Engineer: What is the target, and where is the site?

Analyst: It is a Thermoprotei protein containing a ribosomal protein L7Ae/L30e/S12e/Gadd45 domain. The site is mostly helical and lies near the N-terminus. Every structure and outcome here is computed, not measured.

Engineer: The target sequence is: MVRGMSWYVNYLANTLRRKYGVLGRVAARYVKAGFSVRVLKDVIVAQGKGMKYVITAAENPKEAVRLGSRVIEVAGKLGGVPVVALYGRARWGPIIGELRGIGVRVKLVRG

The starting antibody Fv, numbered sequentially along each chain, is: VH: EVQLVESGGGLVQPGGSLRLSCAASGFTSGNSLWTWVRQAPGKGLEWVSVITNVIIPDYADSVKGRFTISRHNSKNTLFLQMNSLRAEDTAVYYCARQDASSNRPVWGQGTTVTVSS VL: DIQMTQSPSSLSASVGDRVTITCRASQSIRNYLNWYQQKPGKAPKLLIFAASSLQTGAPSRFSGSGSGTDFTLTISSLQPEDFATYYCQQFNGGPPWTFGQGTKLEIK

Modelled complex:
């Protein structure tokens, strides 16, 4: 069982937020949830709990579907489950069904 | 049972280079934080550098641009490449490692670097 | 950067004495503080982590207390093997993770 928040987990999370923008802020949530995290060019790879997730982050609805298509491609190459994190407080409702329809898991992340 | 062993220290002239290694045994976790800490003769301890498994290195200002920390993903081994060495870099260099499941770093026994004409 | 100031810089004491060493941080570090013991020619050895938690295998005569900016290491009854230099180190936030300048504990 992962022990509670340690200074090390906090340091990893804060470093990700500082150095990788929105993608880093999403990655930090996976680190705090106990995942082993790598940051690649435009995606995060999170491994843990018997799963491998390949995650990208959208800040607005206009880019979300394109990022969904991109993350499916990358997840196929890496052997993971594609995820789009919808970051922030945009109106996401209209595009959630579309993302799920193309085979992407959706995670809502308020900033 | 958990051990870190440093190697690669020695005598080098100013402006020279050395590469330090730190080999770990007894560790089992995937997430880890590795540091280098040094101690000049008769002086206190100074943090030098850190690397994590997200491969985001950081450095003390006194060594930034001259030292490069790295690790081998499939080996439990940490490296410190030291270039443009100066007399003030003379110290015993320790590695330390902490896994994400613990608040308790483990330290090696150190390797000595002497920078002298 | 967070400055760590130890007091005293050196201390002479007799076996059996109660010894107190302090460490002050220039800003709050909550409980993100370790205490180390270092003997000549040896690596630092962790005694206390998270300000007050005794490391496995460390003698029960060692205790740590404090939070925020003021921290104390106490040795309840000094033993011959306790003569060493003691360091605190903070881990608040990101690097640099600074050490106190050390407290040298000598036999009287």
């Amino acid at each position: 069982m992962v022990r509670g928040m340690s200074w090390y987990v906090n340091y990893l999370a804060n470093t990700l937020r500082r150095k990788y923008g929105v993608l880093g802020r999403v990655a930090a949530r996976y680190v705090k949830a106990g995942f082993s995290v790598r940051v690649l060019k435009d995606v995060i790879v999170a491994q843990g709990k018997g799963m491998k997730y390949v995650i990208t982050a959208a800040e607005n609805p206009k880019e979300a579907v394109r990022l969904g298509s991109r993350v499916i491609e990358v997840a196929g190459k890496l052997g993971g489950v594609p995820v789009v994190a919808l970051y922030g407080r945009a109106r996401w409702g209209p595009i959630i069904g579309e993302l799920r329809g193309i085979g992407v898991r959706v995670k809502l992340v308020r900033g | 049972e958990v051990q870190l062993v440093e190697s690669g220290g020695g005598l080098v002239q100013p402006g020279g280079s050395l590469r330090l290694s730190c080999a770990a045994s007894g560790f089992t976790s995937g997430n880890s934080l590795w540091t280098w800490v040094r101690q000049a003769p008769g002086k206190g301890l100074e943090w030098v550098s850190v690397i994590t498994n997200v491969i985001i290195p950081d450095y003390a200002d006194s060594v930034k641009g001259r030292f490069t920390i790295s690790r081998h993903n499939s080996k439990n081994t940490l490296f410190l490449q030291m270039n443009s060495l100066r007399a003030e870099d003379t110290a015993v260099y320790y590695c330390a490692r902490q896994d994400a499941s613990s608040n308790r770093p483990v330290w090696g026994q150190g390797t000595t670097v002497t920078v002298s004409s | 950067d967070i400055q760590m100031t130890q007091s005293p810089s050196s201390l002479s004491a007799s076996v059996g004495d109660r010894v107190t060493i302090t460490c002050r941080a220039s800003q709050s570090i909550r409980n993100y503080l370790n205490w180390y013991q270092q003997k000549p020619g040896k690596a630092p050895k962790l005694l206390i982590f998270a300000a007050s938690s005794l490391q496995t295998g460390a003698p029960s005569r060692f205790s740590g207390s404090g939070s925020g900016t003021d921290f104390t290491l106490t040795i309840s009854s000094l033993q011959p093997e306790d003569f060493a230099t003691y360091y605190c180190q903070q881990f608040n936030g990101g690097p640099p993770w600074t050490f106190g300048q050390g407290t040298k504990l000598e036999i009287k």

Heavy-chain Thr52 packs on target Leu12, while Asn53 grazes target Ser36, Val37 and Arg38. Would Thr52Asn + Asn53Asp be worth keeping?

Analyst: Yes, predicted binding improves, and this becomes the incumbent. The pose shifts: Asn52 hydrogen-bonds to target Tyr11 and packs on it and Leu12, while Asp53 bonds to target Tyr8 through backbone and side chain. Pairing polar groups with these tyrosines probably outweighs the contacts lost by heavy-chain Asn31 and Leu33.

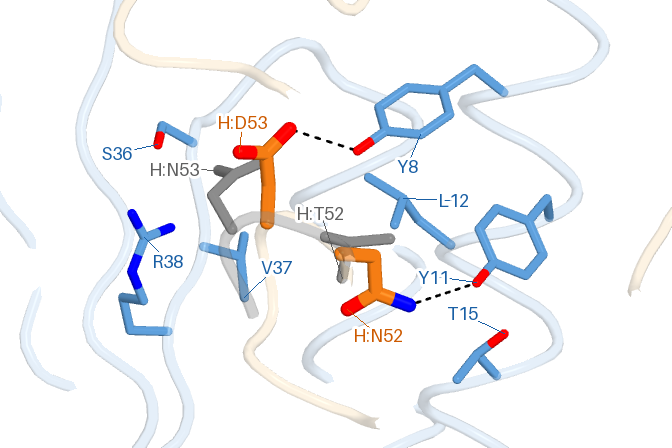
Heavy-chain Thr52Asn + Asn53Asp near target Tyr8, Tyr11 and Leu12, with old side chains gray, new ones orange and target residues blue. Each close-up shows one of several predicted models, with close polar atoms joined by dashes; a bond that most other predictions lack is treated as absent in the text.

Engineer: Heavy-chain Ala100 rests on target Tyr8, and Ser101 brushes target Met5. Briefly, how does Ala100Asn + Ser101Leu change binding?

Analyst: It leaves predicted binding about as is, so the incumbent stays. Asn100 still packs on target Tyr8, Leu101 only skims target Ser6, and light-chain Phe91 slips off target Trp7. The extra bulk seems to buy little.

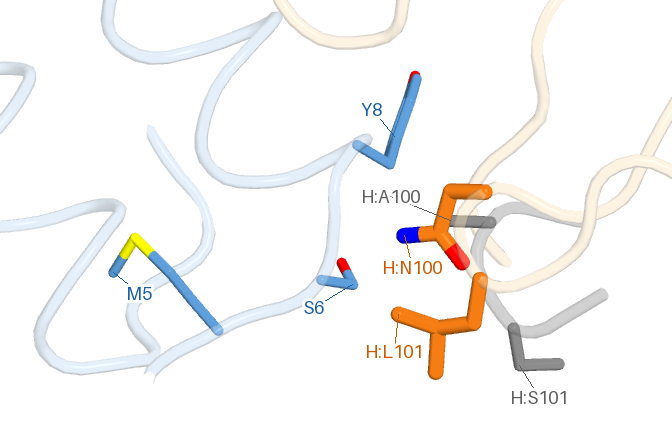
Heavy-chain Ala100Asn + Ser101Leu near target Met5, Ser6 and Tyr8.

Engineer: Target Trp7 lies against light-chain Tyr32 and Phe91, with heavy-chain Asn103 just touching. Characterise heavy-chain Asn103Asp + light-chain Tyr32His + Phe91Met.

Analyst: Very unfavourable: predicted binding suffers badly, and no reliable pose emerges. Disturbing the aromatic surroundings of target Trp7 may be responsible, though no substitution is isolated.

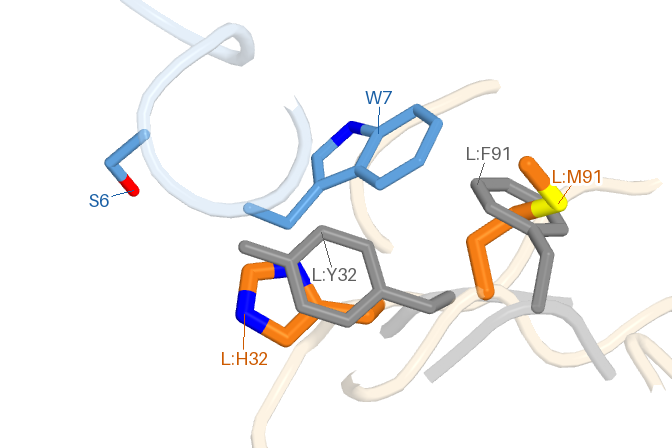
Light-chain Tyr32His + Phe91Met near target Ser6 and Trp7.

Engineer: Heavy-chain Asp53 bonds to target Tyr8, and light-chain Tyr32 packs on target Trp7. Is the interaction likely to be reinforced by heavy-chain Asp53Lys + light-chain Tyr32Phe?

Analyst: No, it is predicted to be severely undermined, with no dependable placement. Lysine cannot accept a hydrogen bond as aspartate does, but losing the tyrosine hydroxyl could also matter.

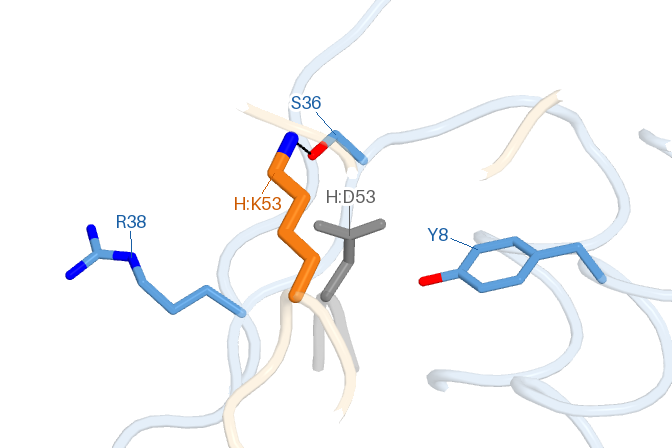
Heavy-chain Asp53Lys near target Tyr8, Ser36 and Arg38.

Engineer: Heavy-chain Ser32 has a backbone hydrogen bond with target Tyr8, and light-chain Pro95 sits on target Tyr11. Would you keep heavy-chain Ser32Arg + light-chain Pro95Thr?

Analyst: No, predicted binding declines. Arg32 only grazes target Tyr8, Thr95 only grazes target Arg18, and heavy-chain Asp53 loses its side-chain bond. Both target tyrosines appear less securely held.

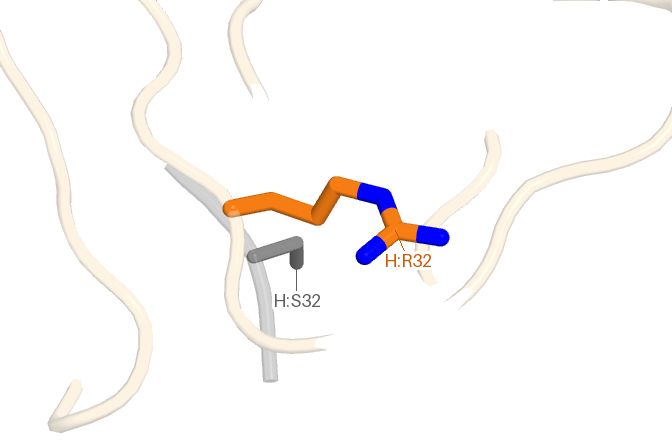
Heavy-chain Ser32Arg, with no target residue close enough to be drawn.

Engineer: Heavy-chain Leu33 packs on target Tyr8 and Tyr11. What does Leu33Met do?

Analyst: It sharply erodes predicted binding, leaving no convincing pose. Methionine is hydrophobic too, so leucine's branched shape probably matters against these rings.

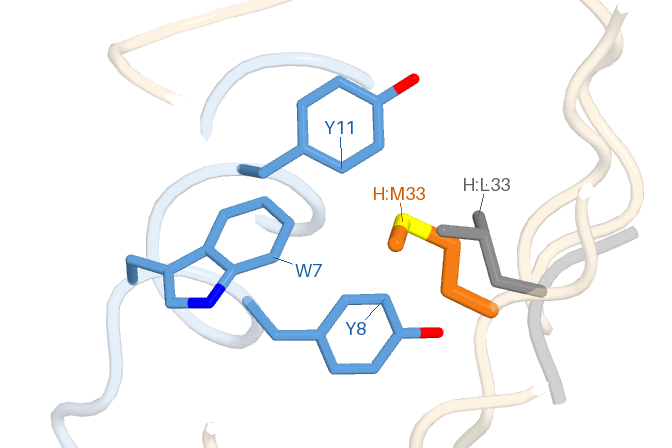
Heavy-chain Leu33Met near target Trp7, Tyr8 and Tyr11.

Engineer: How would you characterise Leu33Ser, at that same heavy-chain contact?

Analyst: Strongly unfavourable in the prediction, with no trustworthy pose. Small, polar serine presumably cannot fill leucine's space.

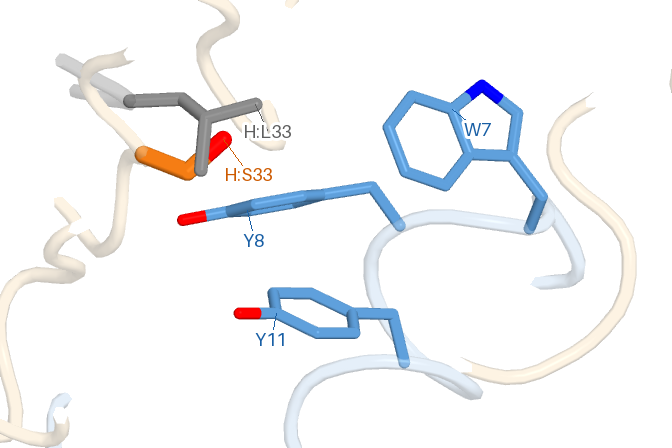
Heavy-chain Leu33Ser near target Trp7, Tyr8 and Tyr11.

Engineer: Does heavy-chain Leu33Ser + light-chain Phe91Val, which also changes a residue packed on target Trp7, reinforce the interaction?

Analyst: No, modelled binding falls steeply and the pose is unresolved. Leu33Ser does that alone, so this says little about valine.

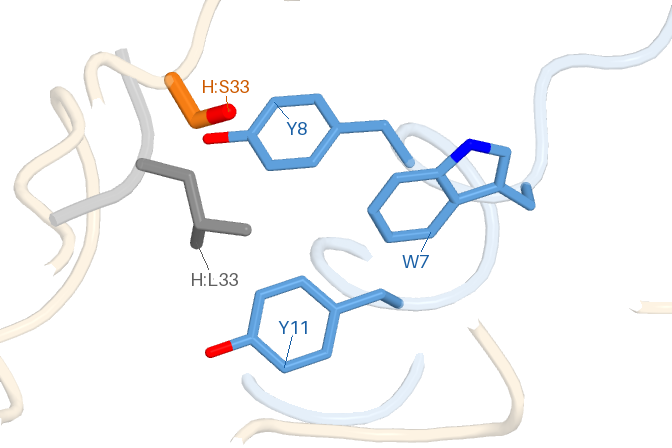
Heavy-chain Leu33Ser, from the paired candidate, near target Trp7, Tyr8 and Tyr11.

Engineer: Heavy-chain Asn103 makes only glancing contact with target Trp7. Would Asn103Tyr be worth adopting?

Analyst: Yes, predicted binding improves, giving a new incumbent. Tyr103 packs on the target tryptophan, probably because its ring offers a broader surface.

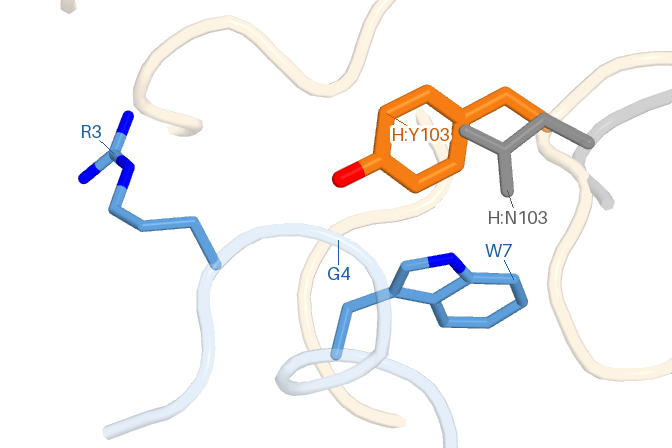
Heavy-chain Asn103Tyr near target Arg3, Gly4 and Trp7.

Engineer: Heavy-chain Asp53 bonds to and packs on target Tyr8, while Ile55 leans on target Arg38. How does Asp53Val + Ile55Gly change binding?

Analyst: It greatly erodes predicted binding. The pose shifts, Val53 lies on target Leu12, Gly55 has no steady contact, and heavy-chain Asn52 leaves target Tyr11. Heavy-chain Asn31 gains contacts, but these apparently cannot replace the tyrosine hydrogen bonds.

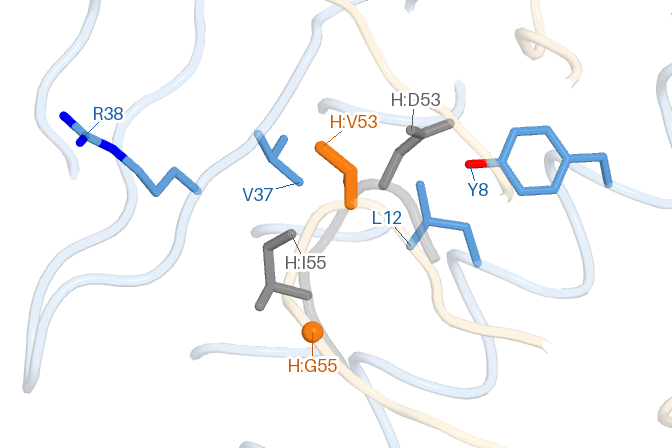
Heavy-chain Asp53Val + Ile55Gly near target Tyr8, Leu12, Val37 and Arg38.

Engineer: Heavy-chain Asp53 and Ala100 both meet target Tyr8, and light-chain Phe91 meets target Trp7. Characterise heavy-chain Asp53Tyr + Ala100Leu + light-chain Phe91Leu.

Analyst: Very unfavourable: computed binding suffers heavily. Both leucines keep those partners, and Leu100 adds target Met5, but Tyr53 lies on target Val37 in a shifted pose. Heavy-chain Asn52 again loses target Tyr11, suggesting that the polar anchoring matters more than added packing.

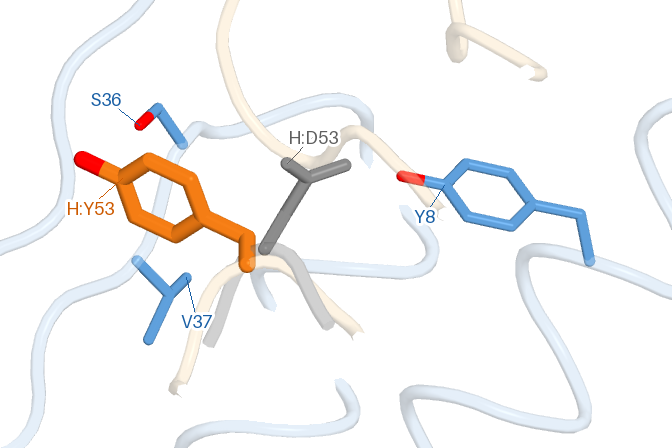
Heavy-chain Asp53Tyr near target Tyr8, Ser36 and Val37.

Engineer: Heavy-chain Gln98 skims target Trp7, which light-chain Phe91 packs on, and heavy-chain Ser101 skims target Gly4 and Met5. Is heavy-chain Gln98Glu + Ser101Thr + light-chain Phe91Leu likely to reinforce the interaction?

Analyst: No, it is expected to weaken it drastically, and no credible pose appears. New charge and a lost ring near target Trp7 are both plausible causes.

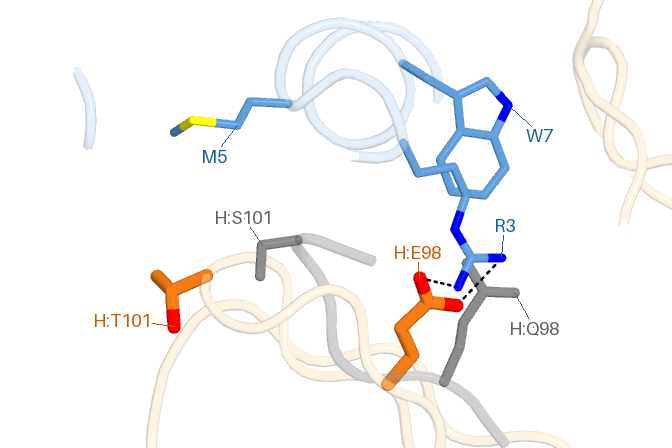
Heavy-chain Gln98Glu + Ser101Thr near target Arg3, Met5 and Trp7.

Engineer: Light-chain Arg30 has no lasting contact, whereas Trp97 packs on target Trp7 and Tyr11. Would you keep Arg30Asp + Trp97Tyr?

Analyst: No, predicted binding declines. Asp30 stays unengaged, and Tyr97 bonds to and packs on target Tyr11 but misses Trp7. The pose shifts, gaining heavy-chain contacts with target Tyr20 and Val39 while heavy-chain Leu33 leaves target Tyr8 and heavy-chain Asn52 leaves target Tyr11. The larger ring may be needed to span both partners.

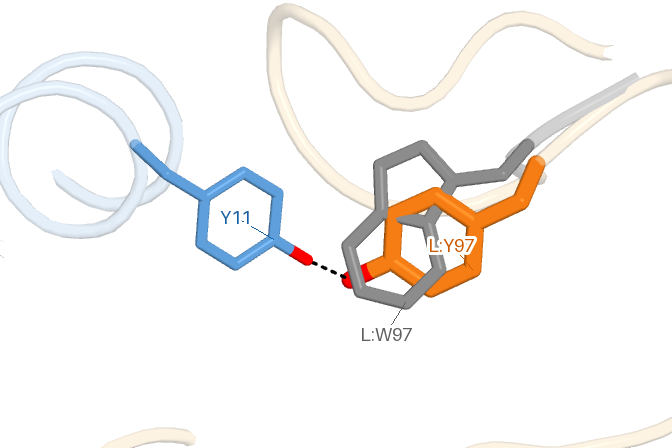
Light-chain Trp97Tyr near target Tyr11, with the old binder laid onto the new pose.

Engineer: Heavy-chain Val54 packs on target Leu16, and light-chain Gly93 brushes target Trp7 and Tyr11. What does heavy-chain Val54Ile + light-chain Gly93Asn do?

Analyst: It boosts predicted binding and becomes the incumbent. Ile54 reaches both target Leu12 and Leu16, and Asn93 makes a backbone hydrogen bond with target Asn14. Target Lys19 gains a backbone bond from heavy-chain Pro57 and a salt bridge with heavy-chain Asp58, though heavy-chain Ile55 leaves target Arg38. Fuller coverage of the helix probably helps, but either substitution could be responsible.

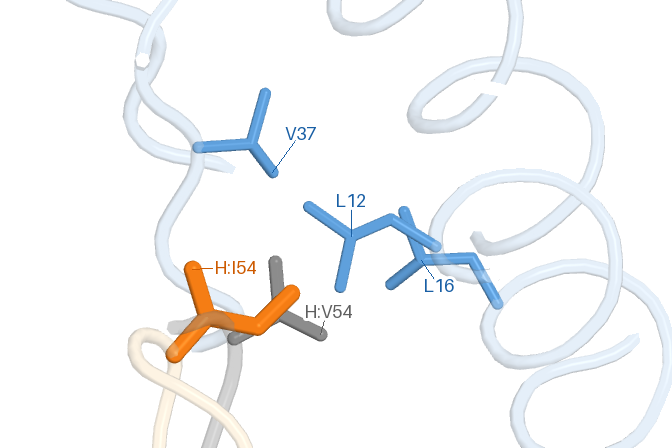
Heavy-chain Val54Ile near target Leu12, Leu16 and Val37.

Engineer: Heavy-chain Asn31 grazes target Met1, Ser101 packs on target Met5, and Tyr103 on target Met5 and Trp7. Characterise Asn31Arg + Ser101Lys + Tyr103Asn.

Analyst: Favourable: predicted binding improves, so this takes over as incumbent. Arg31 lightly touches target Met5, Tyr8 and Leu12, Lys101 packs on target Met5, and the restored Asn103 packs on target Trp7. Heavy-chain Ser32 regains its backbone bond with target Tyr8. The contacts explain this only partly, but Tyr103 is evidently dispensable in this setting.

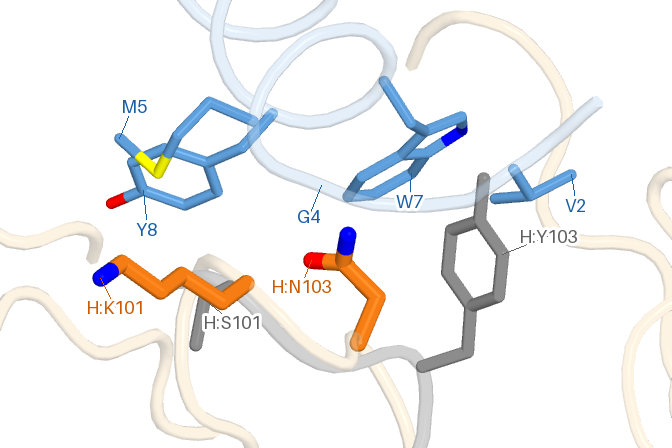
Heavy-chain Ser101Lys + Tyr103Asn near target Met5, Trp7 and Tyr8.

Engineer: Heavy-chain Ile54 covers target Leu12 and Leu16. Is Ile54Phe likely to reinforce the interaction?

Analyst: No, predicted binding is left about as is, and the incumbent stands. Phe54 keeps target Leu12 but trades Leu16 for Val31, Ser36 and Val37, while heavy-chain Arg31 packs on target Tyr8 and bonds to target Ser36. The gains and loss seem to cancel.

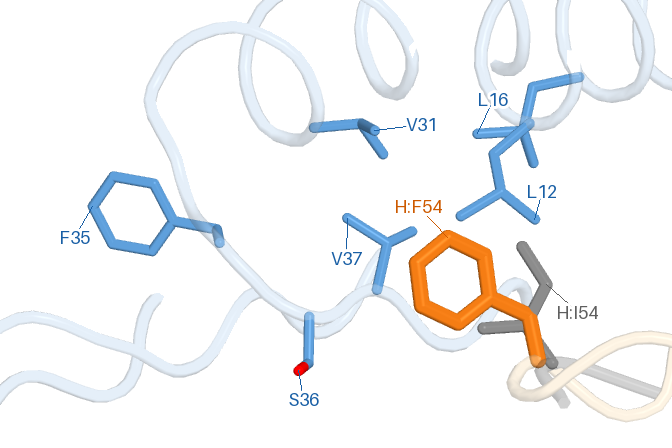
Heavy-chain Ile54Phe near target Leu12, Leu16, Val31, Ser36 and Val37.

Engineer: Which design is best overall?

Analyst: The one carrying heavy-chain Asn31Arg + Thr52Asn + Asn53Asp + Val54Ile + Ser101Lys + light-chain Gly93Asn. It is predicted to bind far better than the start, with a confidently modelled interface.

Its sequence is: VH: EVQLVESGGGLVQPGGSLRLSCAASGFTSGRSLWTWVRQAPGKGLEWVSVINDIIIPDYADSVKGRFTISRHNSKNTLFLQMNSLRAEDTAVYYCARQDAKSNRPVWGQGTTVTVSS VL: DIQMTQSPSSLSASVGDRVTITCRASQSIRNYLNWYQQKPGKAPKLLIFAASSLQTGAPSRFSGSGSGTDFTLTISSLQPEDFATYYCQQFNNGPPWTFGQGTKLEIK

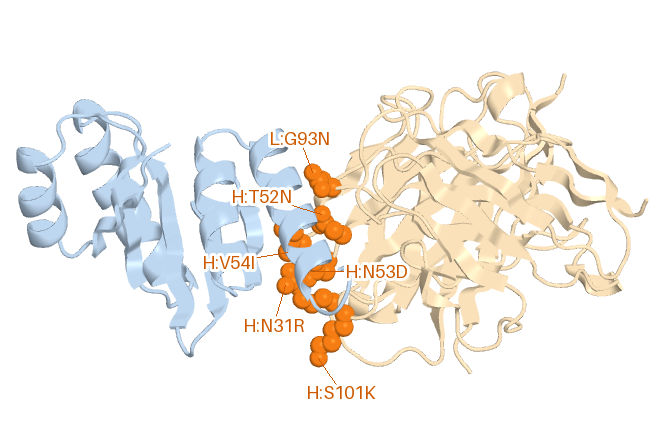
The whole final complex, with the target pale blue, the binder pale orange and side chains that differ from the start as orange spheres.

Engineer: What does this target want from a binder?

Analyst: The predictions favour a close fit around target Trp7, Tyr8 and Tyr11. That means branched leucine at heavy-chain 33, aromatics at light-chain 32, 91 and 97, and hydrogen bonds from heavy-chain Ser32, Asn52 and Asp53. Further along, they favour hydrophobic heavy-chain residues at 54 and 56 against target Leu12 and Leu16, and acidic heavy-chain Asp58 facing target Arg18 and Lys19. Heavy-chain 54, 100, 101 and 103 tolerate some variety.

They disfavour methionine or serine at heavy-chain 33. Candidates replacing heavy-chain Asp53 or the light-chain aromatics also fare poorly, although those changes always come with others. New contacts are not expected to pay when they cost the hold on the target's aromatic residues.